User: The target is avidin from sharks (Selachii), possibly a single domain of it, and the binder is a 65-residue minibinder.

Target sequence: MQPAVWYLALVLSTAAISIDASTAHSKPTISGCWENELGSVLAIDVDGAGQVNGRYRSKVAEGRSGAEGSVVGSYQSGNLPTFGFVVKWASPGTTEAISVWTGQYFMLNDKEVLDTMWLLRNNVRTESMNWDATRVGMDIFYRREGTCPI

Starting binder: DEELTREELRDLAIEAFNEWLDSLPEDEREEIENNPVIRFFIMQQFFRAIYEEYLRRRRRRRRRR

Predicted starting complex, target first:
């Protein structure tokens, strides 16, 4: 009799804790405005089917214009979503290159981040130059509050 | 003691990028200067290198304590 009372109290307490944790936790979204370490801006929206759409504007210091492009991609929902997207560059002199990102959302020290790796593929004249045509790097985006400046 | 802000690290990266760019043959420099996408991604590579060095130095300071 005493052990059955303790089991019921433990189960109810565990169930209440699980319910509270579940109702207090919401899945993050990658929709919104993001800024990388150099001041480039990524504005994206994710729909219910996991499609990513938006705009990307690179920032170049010292008065030169950045490049702009459209964003299309996909994301996998979850507590720490993964994603991938392509930027199709539209600025003058950029339309022969394409860039892709793949990455994951994290919450680090109360800051939302997108930790990414990117590939930049340049156009080359011949296939013999193919294996030198891709640059790779890392890029970290931080959520930007307020109106997105794109 | 060297605690750097994100903006200070960015400025170091821009400075390193410009020094490297100035060291290139003129035709290579012009190609990069005239392509904002290439400039941006190379500059991001410089920022990453600077930031990793900053973290490595900060780890050394914390180990000495």
């Amino acid at each position: 009799m005493q052990p059955a009372v303790w089991y019921l109290a433990l189960v109810l307490s565990t169930a209440a804790i699980s319910i509270d944790a579940s109702t207090a936790h919401s899945k993050p979204t990658i929709s919104g405005c993001w800024e990388n370490e150099l001041g480039s801006v990524l504005a994206i929206d994710v729909d219910g089917a996991g499609q990513v759409n938006g705009r990307y504007r690179s920032k170049v210091a010292e008065g030169r214009s950045g490049a702009e492009g459209s964003v299309v991609g996909s994301y996998q929902s979850g507590n720490l979503p993964t994603f991938g997207f392509v930027v199709k560059w539209a600025s003058p002199g950029t339309t022969e290159a394409i860039s892709v990102w793949t990455g994951q959302y994290f919450m680090l020290n109360d800051k939302e981040v997108l930790d990414t790796m990117w590939l930049l593929r340049n156009n080359v004249r011949t296939e013999s130059m193919n294996w030198d045509a891709t640059r790779v790097g890392m890029d970290i985006f931080y959520r930007r509050e307020g109106t997105c400046p794109i | 003691d060297e605690e750097l802000t994100r903006e200070e690290l960015r400025d170091l990266a821009i400075e390193a990028f410009n020094e490297w760019l100035d060291s290139l043959p003129e035709d290579e420099r012009e190609e990069i200067e005239n392509n904002p996408v290439i400039r941006f991604f190379i500059m991001q590579q410089f920022f990453r290198a600077i930031y990793e060095e900053y973290l490595r130095r900060r780890r050394r300071r914390r180990r000495r304590r």

What is the site like?

Reply: The target's strands supply aromatic Tyr56, Trp89, Trp101 and Trp118 alongside polar Ser40 and Ser99, while its loops contribute Glu37, Leu38 and Arg64. The binder meets them mainly through its third helix. All structures and binding effects here are computed, not measured.

User: The starting binder is the parent sequence until a mutant beats it. Its Phe40, in helix 3, rests against target Leu38, Ser40, Tyr56 and Ser58. Rate phenylalanine 40 to glutamate as positive, negative or null for affinity.

Reply: Positive, by prediction, so the substitution stays. Glu40 hydrogen-bonds to target Ser40 and Tyr56, probably satisfying hydroxyls that a phenyl ring cannot. Binder Arg10, Asn18 and Glu33 also gain polar contacts.

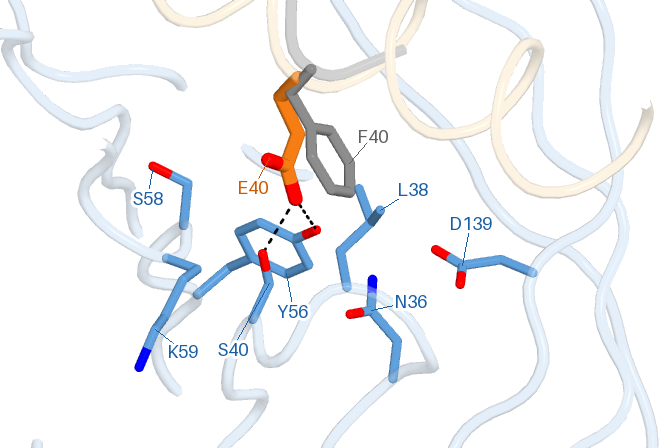
Phenylalanine 40 to glutamate, with the old side chain gray, the new one orange, and target residues including Ser40, Tyr56 and Ser58 blue. Each close-up shows one of several predicted models, with close polar atoms joined by dashes; the description keeps to bonds found in a majority of the models.

User: Further along that helix, binder Phe47 lies against target Glu37 and Leu38. Characterise the outcome of phenylalanine 47 to leucine.

Reply: Impaired binding is predicted, so Phe47 stays. Leucine reaches Glu37 but loses Leu38, suggesting that a ring covers this loop better.

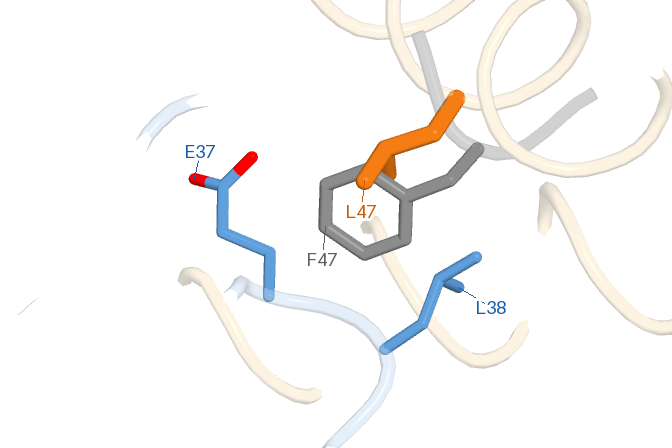
Phenylalanine 47 to leucine, beside target Glu37 and Leu38.

User: In helix 1, Arg6 contacts target Glu37 and Tyr142, and Leu21 grazes Arg64. In helix 3, Ile38 brushes target Leu120 and Asn122, while Arg39 lies against Arg64 and hydrogen-bonds to the Ser65 backbone. Does binding survive arginine 6 to glutamate, leucine 21 to methionine, isoleucine 38 to valine and arginine 39 to methionine intact?

Reply: No, predicted binding weakens greatly, and the parent sequence stands. Met39 touches target Val60 and Arg64 but lacks the backbone bond, and Glu6 brings like charge toward target Glu37. Either could contribute.

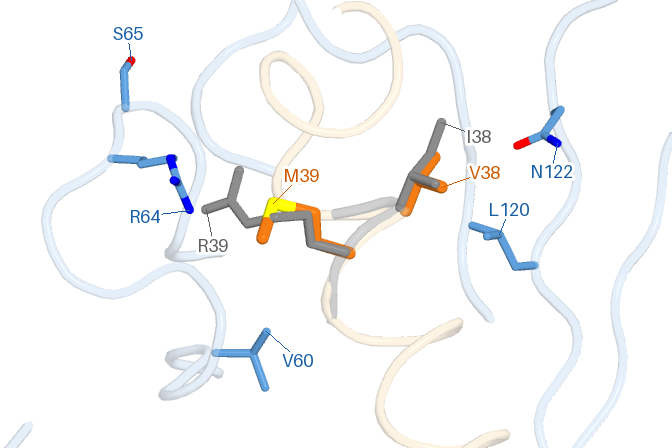
Arginine 39 to methionine and isoleucine 38 to valine, near target Val60, Arg64, Ser65, Leu120 and Asn122.

User: How would you describe the impact of isoleucine 38 to valine alone, at that light contact with target Leu120 and Asn122?

Reply: Negligible in the prediction, so Ile38 remains. Valine brushes the same residues, which suggests the previous loss involves the other substitutions.

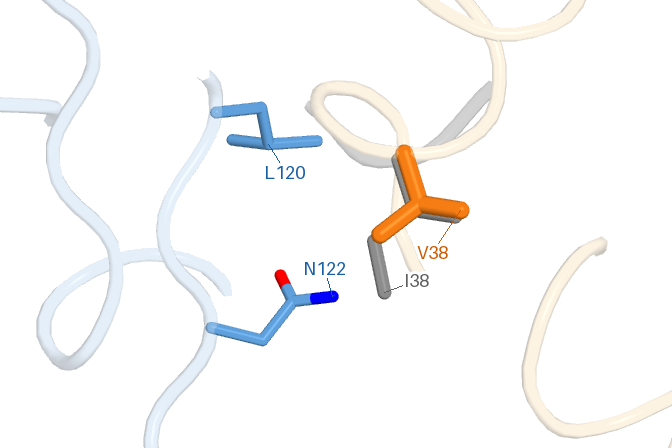
Isoleucine 38 to valine, beside target Leu120 and Asn122.

User: Binder Phe41 sits among target Trp89, Ser99, Trp101, Trp118 and Leu120. True or false: with phenylalanine 41 to histidine, binding falls below that of the parent sequence.

Reply: False; it is predicted to bind better, and His41 is carried forward. Histidine keeps most of the packing and hydrogen-bonds to target Ser99. A polar ring seems to suit an aromatic pocket containing a hydroxyl.

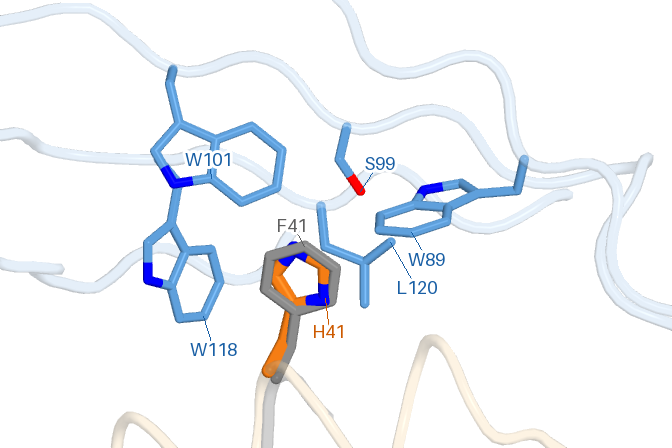
Phenylalanine 41 to histidine, among target Trp89, Ser99, Trp101, Trp118 and Leu120.

User: Does arginine 39 to tyrosine, where the binder meets target Arg64 and the Ser65 backbone, weaken the interaction?

Reply: Yes, the modelled interaction weakens, so Arg39 stays. Tyrosine lies against target Val60 and Ala61 instead. Arginine's backbone hydrogen bond apparently outweighs the cost of like charge near Arg64.

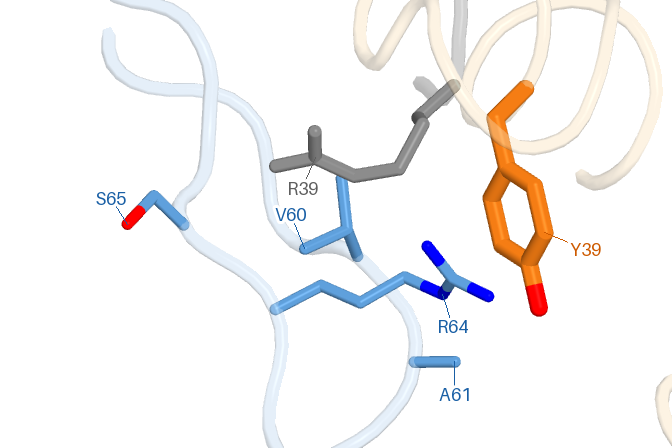
Arginine 39 to tyrosine, near target Val60, Ala61, Arg64 and Ser65.

User: Binder Asn35, in a loop, grazes target Gly93 and Thr94, and Val37 contacts Trp89, Thr94 and Leu120. Rate asparagine 35 to serine and valine 37 to methionine, together with arginine 39 to asparagine and histidine 41 to leucine.

Reply: Negative, as computed, and none is kept. Met37 reaches additional target residues, but the binder's hydrogen bonds to Ser65 and Ser99 disappear. The extra packing may not repay those losses.

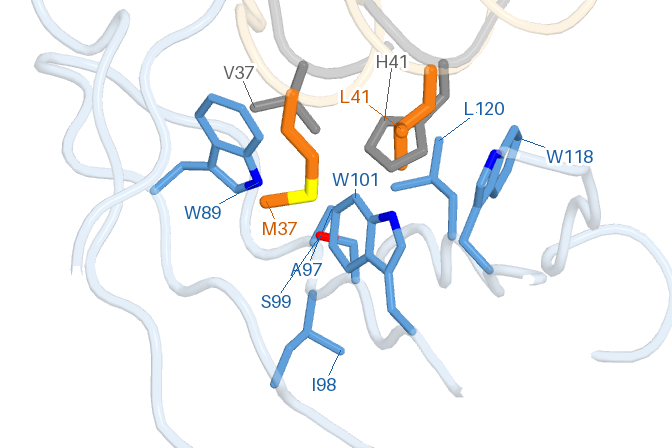
Valine 37 to methionine and histidine 41 to leucine, near target Trp89, Ser99, Trp101 and Trp118.

User: Binder Tyr51 only skims target Glu37. Characterise tyrosine 51 to histidine, combined with valine 37 to histidine, glutamate 40 to phenylalanine and histidine 41 to tyrosine at the pocket.

Reply: Severely impaired binding is predicted, so the parent sequence holds. This mutant has no reliable modelled position on the target, so its contacts cannot be read. Crowding by larger side chains and loss of Glu40's hydrogen bonds are possible causes.

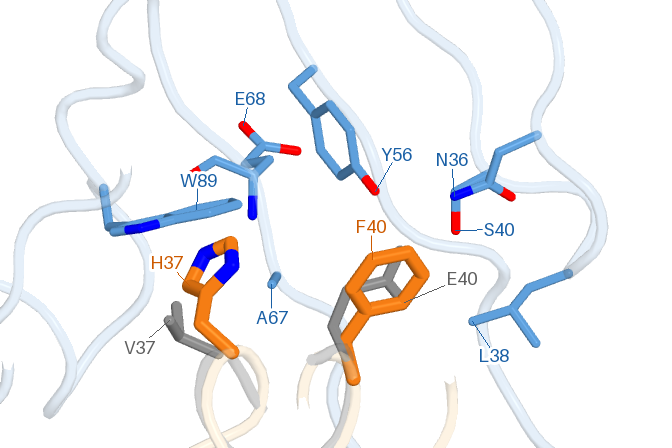
Valine 37 to histidine and glutamate 40 to phenylalanine, overlaid on the parent's pose near target Ser40, Tyr56 and Trp89.

User: Binder Asn35, Ile38 and Tyr51 touch the target lightly, and Arg65 in the tail has no lasting contact. Does binding survive asparagine 35 to aspartate, isoleucine 38 to asparagine, tyrosine 51 to lysine and arginine 65 to glutamine intact?

Reply: Yes, and predicted binding improves, making this the parent sequence. Asp35 contacts target Thr95, Asn38 hydrogen-bonds to Asn122, and Lys51 forms a salt bridge with Glu37, while Gln65 stays free. Firmer contacts at the rim plausibly help, though no substitution can be singled out.

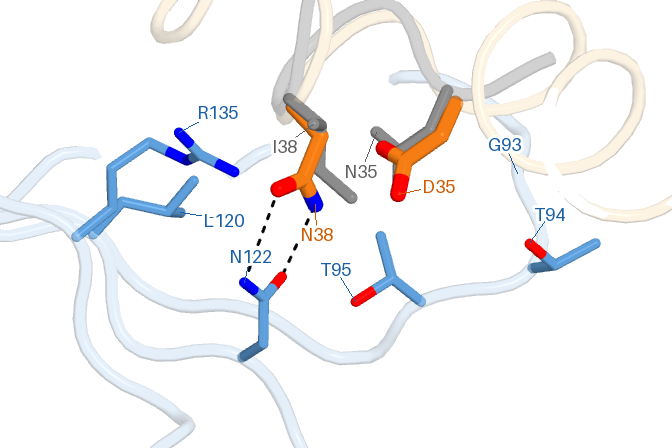
Isoleucine 38 to asparagine and asparagine 35 to aspartate, near target Thr95, Leu120 and Asn122.

User: How would you describe the impact of arginine 6 to leucine, where the binder touches target Glu37 and Tyr142?

Reply: Negligible, according to the prediction, and Arg6 remains. Leucine only grazes Glu37, so arginine's contacts appear dispensable.

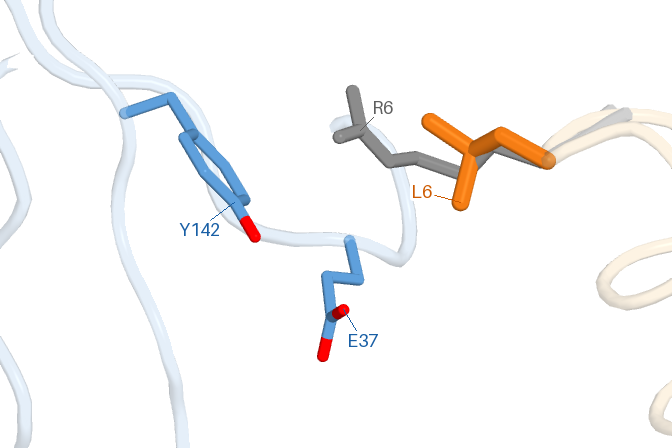
Arginine 6 to leucine, beside target Glu37 and Tyr142.

User: Binder Gln44 contacts target Leu38 and hydrogen-bonds to Tyr56, Trp118 and Asp139, while Phe47 covers Glu37 and Leu38. True or false: glutamine 44 to leucine with phenylalanine 47 to tyrosine binds less well than the parent sequence.

Reply: False; predicted binding improves, and both are adopted. Leu44 gives up the hydrogen bonds but nestles against target Leu38, Trp118 and Asp139, and Tyr47 keeps the ring's contacts. Hydrophobic burial may explain the gain, but the two effects cannot be separated.

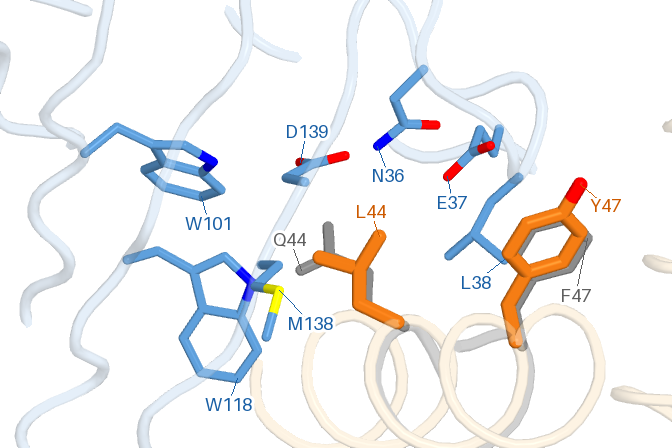
Glutamine 44 to leucine and phenylalanine 47 to tyrosine, near target Glu37, Leu38, Trp118 and Asp139.

User: Binder Asn38 hydrogen-bonds to target Asn122. Does asparagine 38 to methionine weaken the interaction?

Reply: No, the computed interaction is essentially unaffected, and Asn38 stays. Methionine leans on target Leu120 instead, perhaps an even trade.

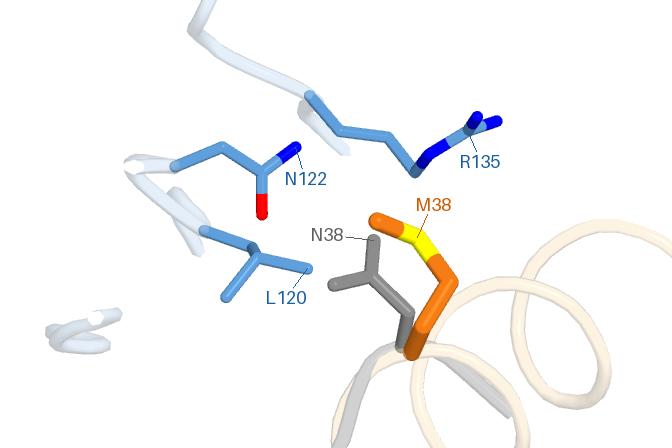
Asparagine 38 to methionine, near target Leu120, Asn122 and Arg135.

User: Binder Arg48 and Lys51 both pair with target Glu37, Arg48 also touches Met138, and Leu55 has no stable partner. Rate arginine 39 to tyrosine, at the Ser65 contact, with arginine 48 to glutamine, lysine 51 to tyrosine and leucine 55 to glutamate.

Reply: Negative, by prediction, so all are dropped. Gln48 and Tyr51 contact target Met138, but both salt bridges vanish, and Tyr39 has no lasting partner. Since Tyr39 alone is already unfavorable, the bridges' share is uncertain.

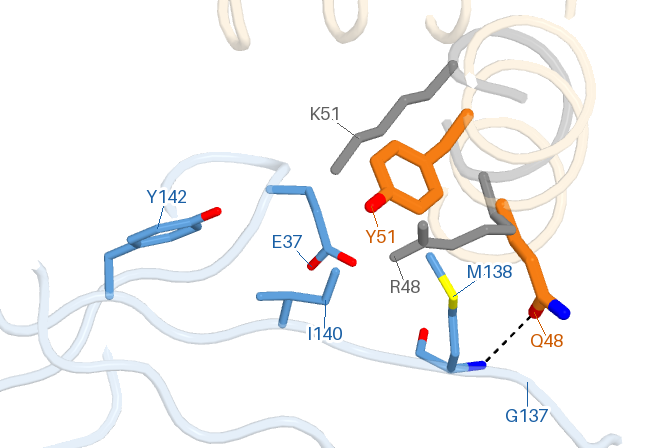
Arginine 48 to glutamine and lysine 51 to tyrosine, near target Glu37, Met138 and Ile140.

User: Binder Glu52, in helix 3, has no persistent target contact. Characterise glutamate 52 to alanine.

Reply: Unchanged binding is predicted, and Glu52 remains. Alanine also stays clear of the target, which probably explains the indifference.

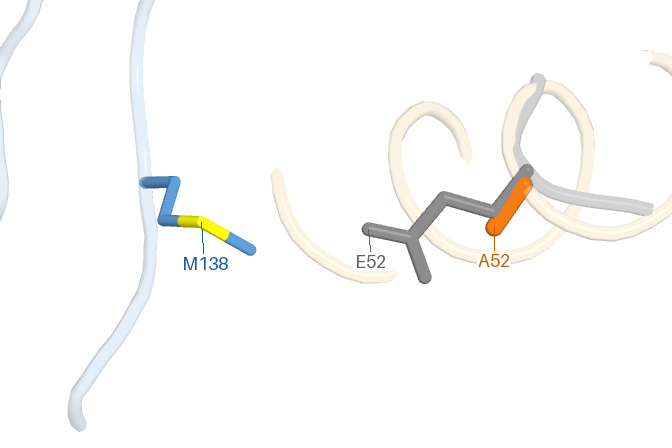
Glutamate 52 to alanine, with target Met138.

User: Binder Pro36 starts helix 3 against target Gly66, Ala67 and Thr94. Does binding survive proline 36 to alanine intact, together with arginine 48 to lysine beside target Glu37 and Met138?

Reply: Yes, intact in the prediction, though with no gain to carry forward. Ala36 loses Thr94, and Lys48 keeps Met138 without the salt bridge. Both lost contacts seem expendable, perhaps partly because binder Lys51 still pairs with Glu37.

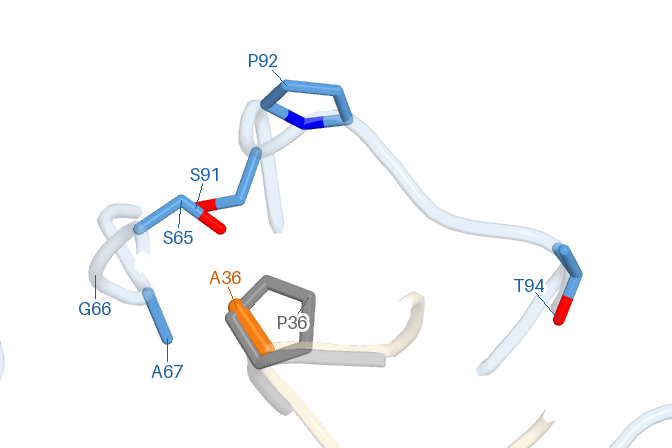
Proline 36 to alanine, near target Gly66, Ala67 and Thr94.

User: How would you describe proline 36 to valine, asparagine 38 to leucine, glutamate 40 to aspartate and tyrosine 47 to glutamate? The old residues meet target Ala67, Asn122, Tyr56 and Leu38, respectively, among others.

Reply: Strongly negative, as modelled, and the parent sequence stands. The shorter Asp40 bonds to target Ser58 instead of Ser40 and Tyr56, and Glu47 puts like charge beside Glu37. Both are plausible causes, though Val36 and Leu38 in the binder also lose contacts.

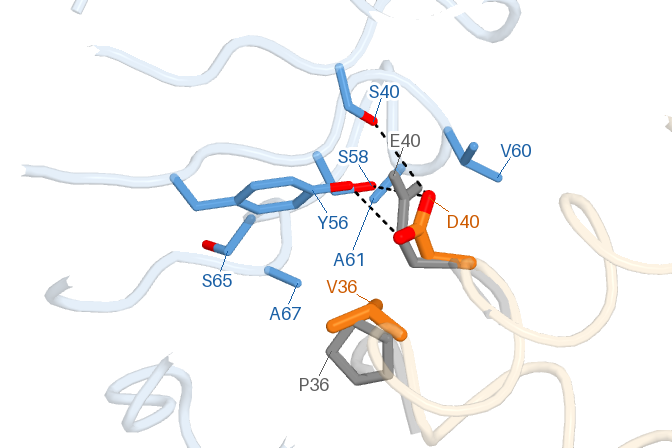
Glutamate 40 to aspartate and proline 36 to valine, near target Ser40, Tyr56, Ser58 and Ala67.

User: Binder Glu40 and His41 bond to the pocket's hydroxyls, Pro36 meets the target's loops, and Ile42 touches target Arg135. True or false: proline 36 to alanine, glutamate 40 to phenylalanine, histidine 41 to phenylalanine and isoleucine 42 to leucine together reduce binding.

Reply: True, predicted binding is far weaker, and none is retained. The binder shifts position, and its Arg10 loses hydrogen bonds to the target backbone. Both phenylalanines pack in the pocket but cannot bond to its hydroxyls, a likely contributor given the earlier single substitutions.

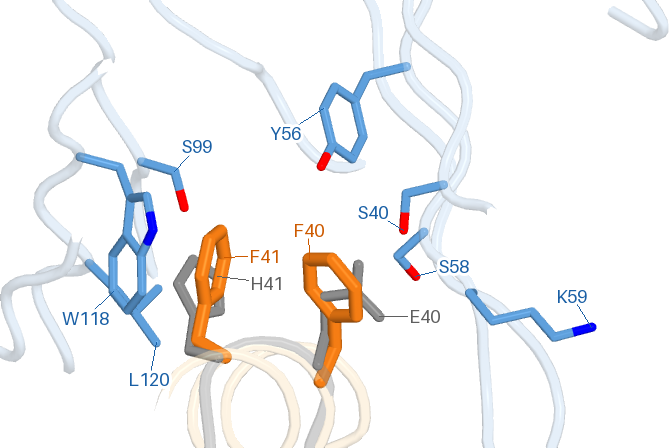
Glutamate 40 to phenylalanine and histidine 41 to phenylalanine near target Ser40, Tyr56 and Ser99, with the old binder overlaid on the new pose.

User: Does glutamate 52 to aspartate, at that binder position without a target partner, weaken the interaction?

Reply: No, the predicted interaction is essentially unaffected, so Glu52 stays. Aspartate finds no partner either.

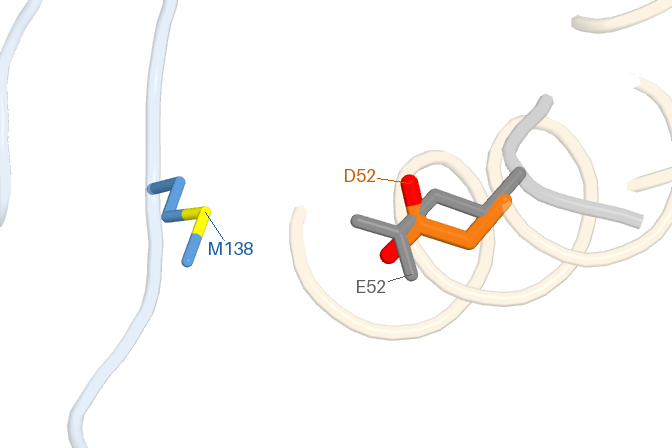
Glutamate 52 to aspartate, with target Met138.

User: Which design is best overall?

Reply: The one carrying Asp35, Asn38, Glu40, His41, Leu44, Tyr47, Lys51 and Gln65. It is predicted to bind far better than the start, with a confidently modelled interface.

Final binder: DEELTREELRDLAIEAFNEWLDSLPEDEREEIENDPVNREHIMLQFYRAIKEEYLRRRRRRRRRQ

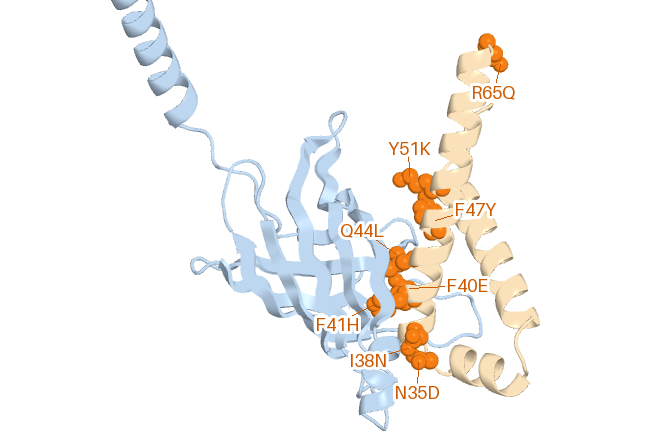
The final complex, with the target pale blue, the binder pale orange, and side chains that differ from the start as orange spheres.

User: What does this target want from a binder?

Reply: The predictions favor a helix that satisfies the pocket's hydroxyls while packing against its tryptophans. The clearest evidence is for binder Glu40 reaching target Ser40 and Tyr56, and His41 reaching Ser99. They also favor Arg39 for its bond to the target's Ser65 backbone, and an aromatic ring at 47 over target Leu38. Hydrophobic Leu44 against target Trp118 and positive Lys51 beside Glu37 are supported only in combinations. Binder positions 6, 38 and 52 tolerate some variation.

The predictions argue against phenylalanine at 40 or 41, replacing Arg39, and leucine at 47. Less certainly, they discourage shortening Glu40, crowding the pocket, and placing acidic side chains near target Glu37.